# Side-chain swaps in a nanobody against an LprI-like protein

The starting design was a 122-residue nanobody with no reliably modeled position on its target, a lysozyme inhibitor LprI-like N-terminal domain-containing protein from Alphaproteobacteria. Every complex here was computed, and every binding outcome was predicted from those models rather than measured.

The target: MKRLALIALLPVAAFADPSTECSIGLGSQVEIADCVAETEEKANAAMEIMLGFARSSAQELDEITGREVALPALEASQTAWQTYRDAQCDSVGAGFGGGSGTGIAIRSCRVELTRARTKEIEDQIN

The starting nanobody: EVQLVESGGGLVQPGGSLRLSCAASGFTISDDLMSWVRQAPGKGLEWIGRINKKGNLKYNPSLESLVTISRDNSKNTLYLQMNSLRAEDTATYYCARFGDDEDSGGPYFLYWGQGTTVTVSS

Residues were numbered sequentially along each chain, not by an antibody scheme. Each candidate was built on and compared with the parent sequence, meaning the best design up to that point.

## Threonine in place of Ser35, methionine in place of Leu110

The first candidate combined threonine in place of Ser35, in the CDR1 loop, with methionine in place of Leu110, in CDR3. It scored above the start and became the parent sequence. The nanobody now had a defined pose, with Thr35 against the target's Phe53 and Met110 against its Ala46 and Ile49. An extra methyl group and a flexible nonpolar chain plausibly suited this hydrophobic helix face, though neither swap was tested alone.

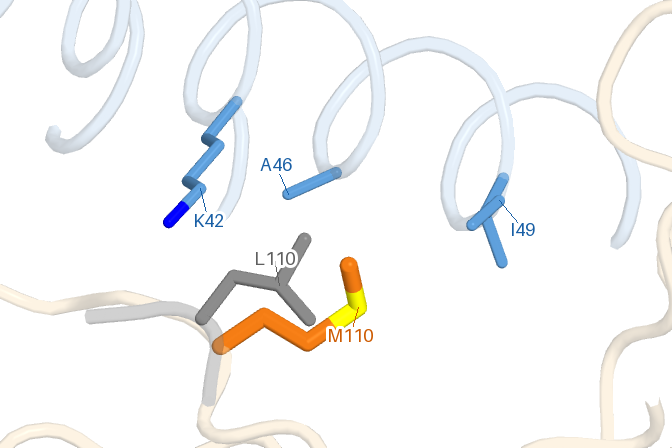
Methionine (orange) in place of Leu110 (gray), with target Lys42, Ala46 and Ile49 in blue. Throughout, dashed lines are the polar contacts of just the one model drawn; the text counts only contacts that most of the models share.

## Isoleucine in place of Phe98, proline in place of Ser104

Two CDR3 swaps, isoleucine in place of Phe98 and proline in place of Ser104, were predicted to impair binding severely. Phe98 had covered target Ala46, Ile49, Met50 and Thr118, spanning two helices, while Ser104 had no consistent partner. The candidate could not be placed reliably. Losing the ring may have been responsible, but proline could also have distorted the loop.

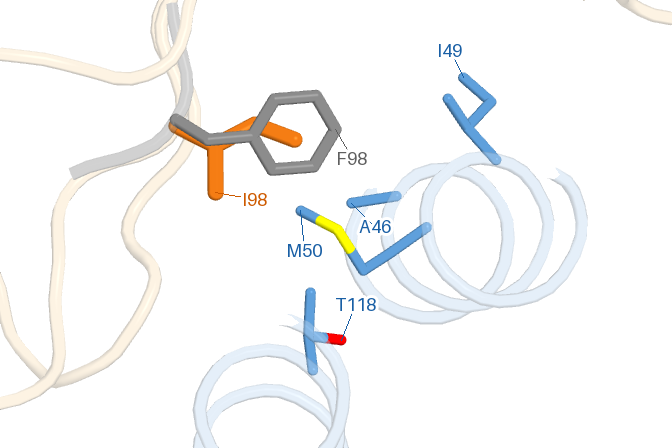
Isoleucine in place of Phe98, overlaid on the parent pose, with target Ala46, Ile49, Met50 and Thr118.

## Valine in place of Leu33

With valine in place of Leu33 in CDR1, the candidate scored about level with the parent sequence. The shorter side chain still rested against target Glu122, and the binder's Lys58 gained contact with target Phe53. The swap was tolerated but not kept.

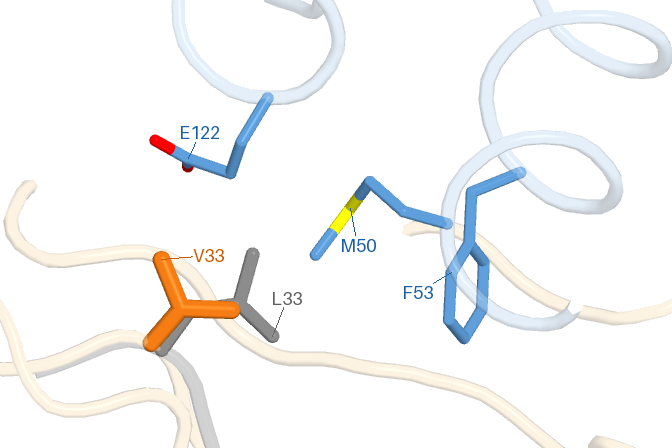
Valine in place of Leu33, with target Met50, Phe53 and Glu122.

## Glutamine in place of Tyr108, tryptophan in place of Phe109

Glutamine in place of Tyr108 and tryptophan in place of Phe109, both in CDR3, scored far below the parent sequence. Tyr108 had lain against target Thr118, Lys119 and Glu122, hydrogen-bonding to the glutamate, and Phe109 had leaned on target Arg115. No dependable pose remained to show which swap mattered more.

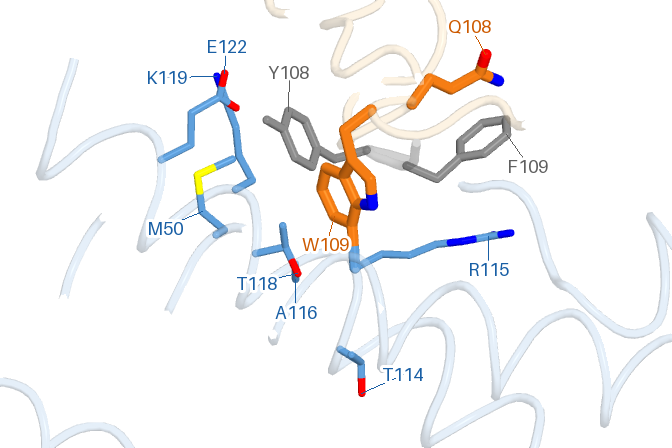
Glutamine in place of Tyr108 and tryptophan in place of Phe109, with target Arg115, Thr118, Lys119 and Glu122.

## Tryptophan in place of Tyr108

On its own, tryptophan in place of Tyr108 was predicted to impair binding, and the pose became uncertain. An aromatic ring was apparently not enough. Tryptophan was bulkier and lacked tyrosine's hydroxyl, a natural partner for target Glu122.

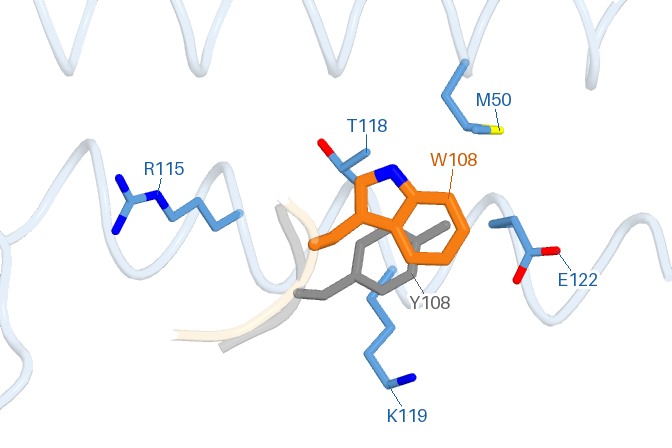
Tryptophan in place of Tyr108, with target Thr118, Lys119 and Glu122.

## Arginine in place of Phe98

The candidate with arginine in place of Phe98 scored far below the parent sequence and had no clear placement. The ring had occupied a largely nonpolar patch around target Ile49 and Met50, where burying a charge would probably have been costly.

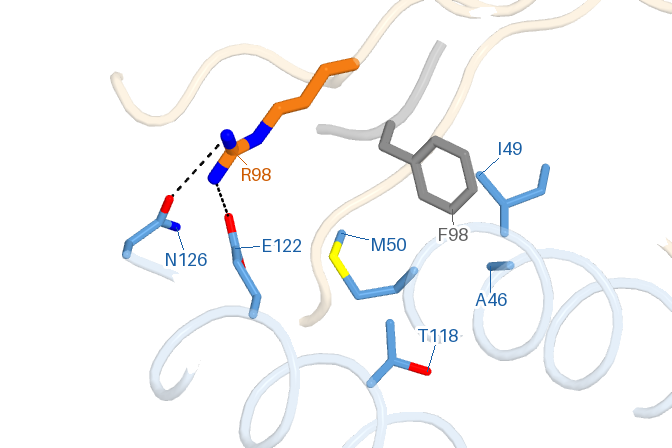
Arginine in place of Phe98, with target Ala46, Ile49, Met50 and Thr118.

## Glutamine in place of Tyr108, phenylalanine in place of Tyr111

Pairing glutamine in place of Tyr108 with phenylalanine in place of Tyr111 was predicted to impair binding. The complex was left poorly defined. Tyr111, also in CDR3, had made no lasting target contact, so the loss of Tyr108's packing seemed the likelier cause.

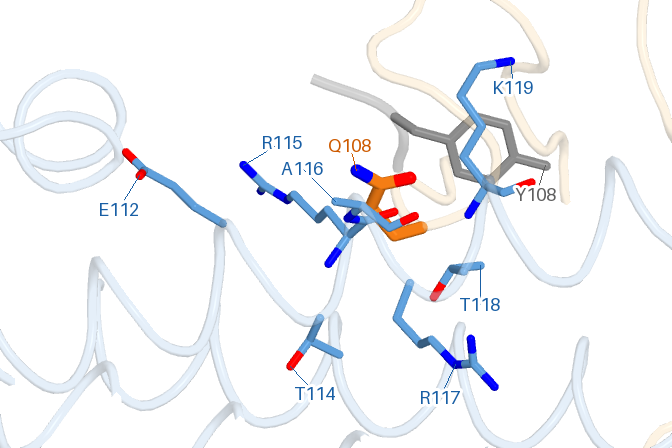
Glutamine in place of Tyr108, overlaid on the parent pose, with target Arg115, Thr118 and Lys119.

## Valine in place of Arg50, arginine in place of Tyr108

Valine in place of Arg50 in CDR2, together with arginine in place of Tyr108, scored below the parent sequence. The binder's Arg50 had lain against target Phe53, so these swaps altered contacts with both helices at once. No trustworthy pose emerged, and their effects could not be separated.

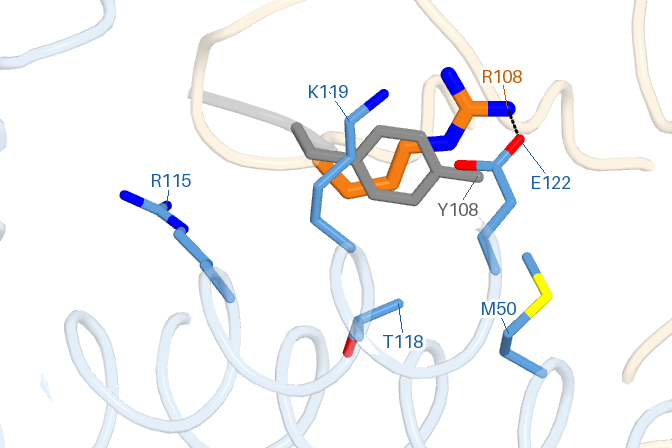
Arginine in place of Tyr108, with target Arg115, Thr118, Lys119 and Glu122.

## Glutamine in place of Lys58

In CDR2, glutamine in place of Lys58 was predicted to improve binding greatly, and this candidate became the parent sequence. Lysine had formed a hydrogen bond with target Ser57 and a salt bridge with target Glu60. In a shifted pose, glutamine kept the Ser57 bond, settled against target Phe53 and hydrogen-bonded to its backbone. The neutral amide's close fit to the helix seemed to be worth more than the lost charge pair.

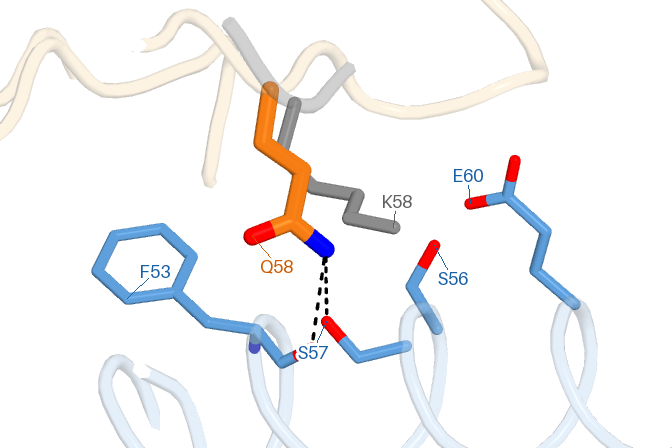
Glutamine in place of Lys58, with target Phe53, Ser56, Ser57 and Glu60.

## Leucine in place of Phe98

Leucine in place of Phe98 scored below the new parent sequence. It reached target Ala46 and Met50 but no longer Ile49 or Thr118. As the pose moved, the binder's Leu33 lost target Glu122 and its Arg50 met target Ile125. Being hydrophobic apparently did not suffice without the ring's breadth.

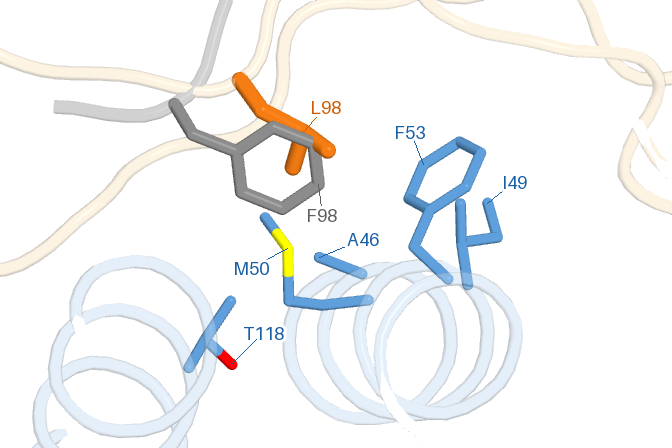
Leucine in place of Phe98, with target Ala46, Ile49, Met50 and Thr118.

## Threonine in place of Gln58, glutamine in place of Tyr108

Threonine in place of Gln58 and glutamine in place of Tyr108 were together predicted to impair binding. Thr58 only grazed target Ser56, giving up the hydrogen bonds to Phe53 and Ser57. Gln108 touched target Arg115 and Thr118 but made no bond to Glu122. The nanobody shifted, and its Phe98 traded target Thr118 for Phe53, while its Leu33 lost target Met50 and Glu122. New contacts from the binder's Trp47 and Pro107 evidently did not compensate.

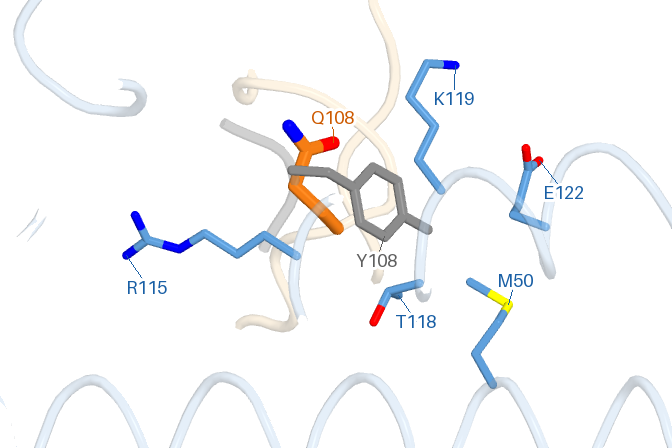
Glutamine in place of Tyr108, with target Arg115, Thr118, Lys119 and Glu122.

## Arginine in place of Phe109

With arginine in place of Phe109, the candidate scored above the parent sequence and replaced it. Like the ring before it, arginine lay against target Arg115, now bringing two positive charges together. The binder's Lys53 also drew near target Lys119, another like-charged pair. Arginines can stack despite their charge, but these contacts did not clearly explain the gain.

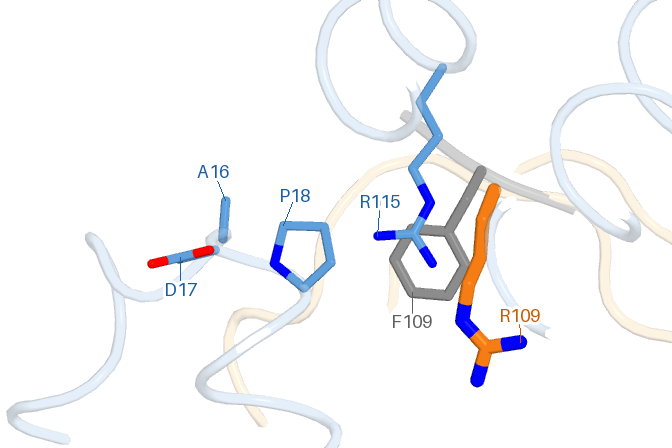
Arginine in place of Phe109, with target Ala16, Asp17, Pro18 and Arg115.

## Proline in place of Arg109

Proline in place of Arg109 was predicted to impair binding sharply. It scarcely reached target Arg115, and the binder's Leu33 lost target Phe53, although its Arg50 and Tyr108 gained some packing. Proline's short reach and constrained backbone may both have counted against it.

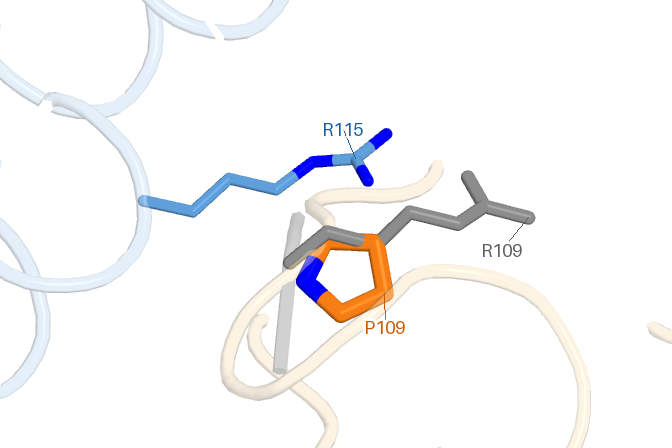
Proline in place of Arg109, with target Arg115.

## Tryptophan in place of Ser104

Predicted binding was essentially unchanged by tryptophan in place of Ser104. The large ring found target Phe15, where serine had held no regular contact, but the added packing brought no clear benefit. The parent sequence stayed.

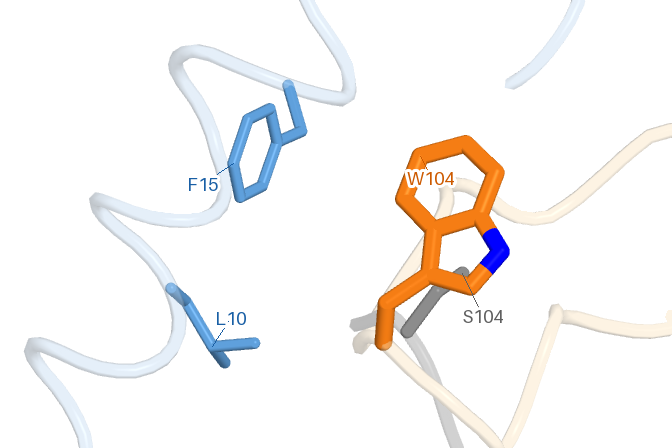
Tryptophan in place of Ser104, with target Leu10 and Phe15.

## Methionine in place of Phe98, asparagine in place of Met110

A candidate carrying methionine in place of Phe98 and asparagine in place of Met110 scored far below the parent sequence. Met98 kept target Ala46, Ile49 and Met50 but missed Thr118. Asn110 held only target Ala46, and the binder's Trp112 also lost target Ile49. Thinner hydrophobic packing probably outweighed the gains elsewhere, which included a salt bridge from binder Asp100 to target Lys119.

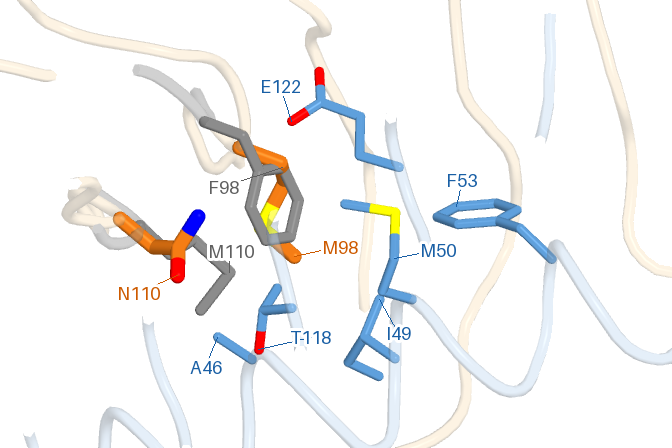
Methionine in place of Phe98 and asparagine in place of Met110, with target Ala46, Ile49, Met50 and Thr118.

## Glycine in place of Asp103

Glycine in place of Asp103 in CDR3 scored on a par with the parent sequence and was not adopted. Neither residue engaged the target consistently, which probably explained the indifference.

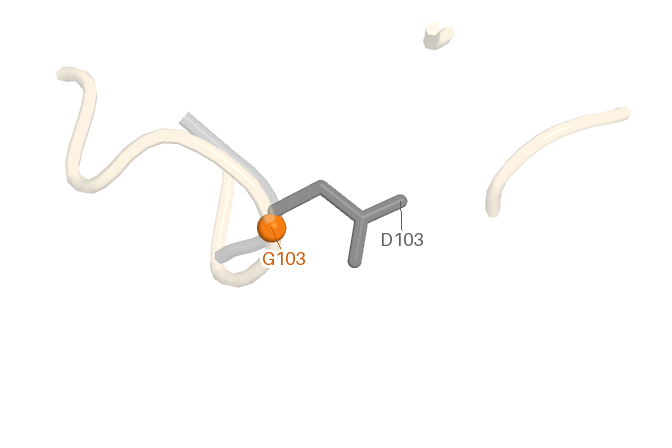
Glycine in place of Asp103, with no target residue close enough to draw.

## Thr35, Gln58, Arg109 and Met110 together

The best design carried threonine in place of Ser35, glutamine in place of Lys58, arginine in place of Phe109 and methionine in place of Leu110. It scored far above the start, and its interface was modeled with confidence.

Its sequence: EVQLVESGGGLVQPGGSLRLSCAASGFTISDDLMTWVRQAPGKGLEWIGRINKKGNLQYNPSLESLVTISRDNSKNTLYLQMNSLRAEDTATYYCARFGDDEDSGGPYRMYWGQGTTVTVSS

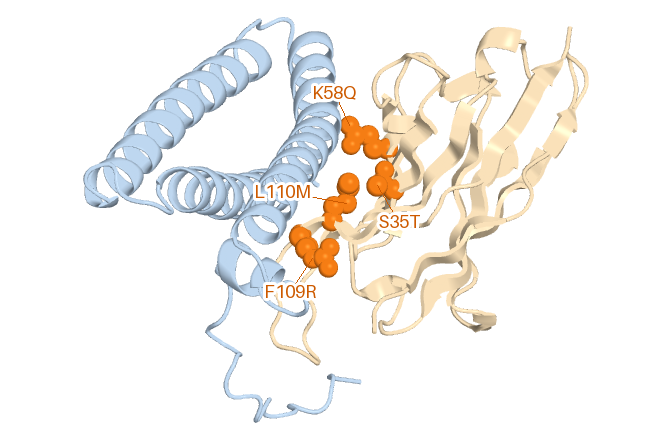
The whole final complex, with the target pale blue, the nanobody pale orange and the side chains that differ from the start as orange spheres.

The predictions favored a binder that covered the target's Ala46, Ile49, Met50 and Phe53 with largely nonpolar side chains. The binder's Phe98 linked that patch to target Thr118, supported by Leu33, Thr35, Met110 and the framework residues Val37, Trp47 and Trp112. Around this core, they favored glutamine at 58 for hydrogen bonds to the helix, tyrosine at 108 for packing and a bond to target Glu122, and arginine at 109 alongside target Arg115.

They tolerated valine at binder position 33, glycine at 103 and tryptophan at 104. They disfavored charged or non-aromatic replacements at 98, tryptophan at 108 and proline at 109. Glutamine or arginine at 108, threonine at 58 and asparagine at 110 also looked best avoided, though that evidence came only from paired swaps.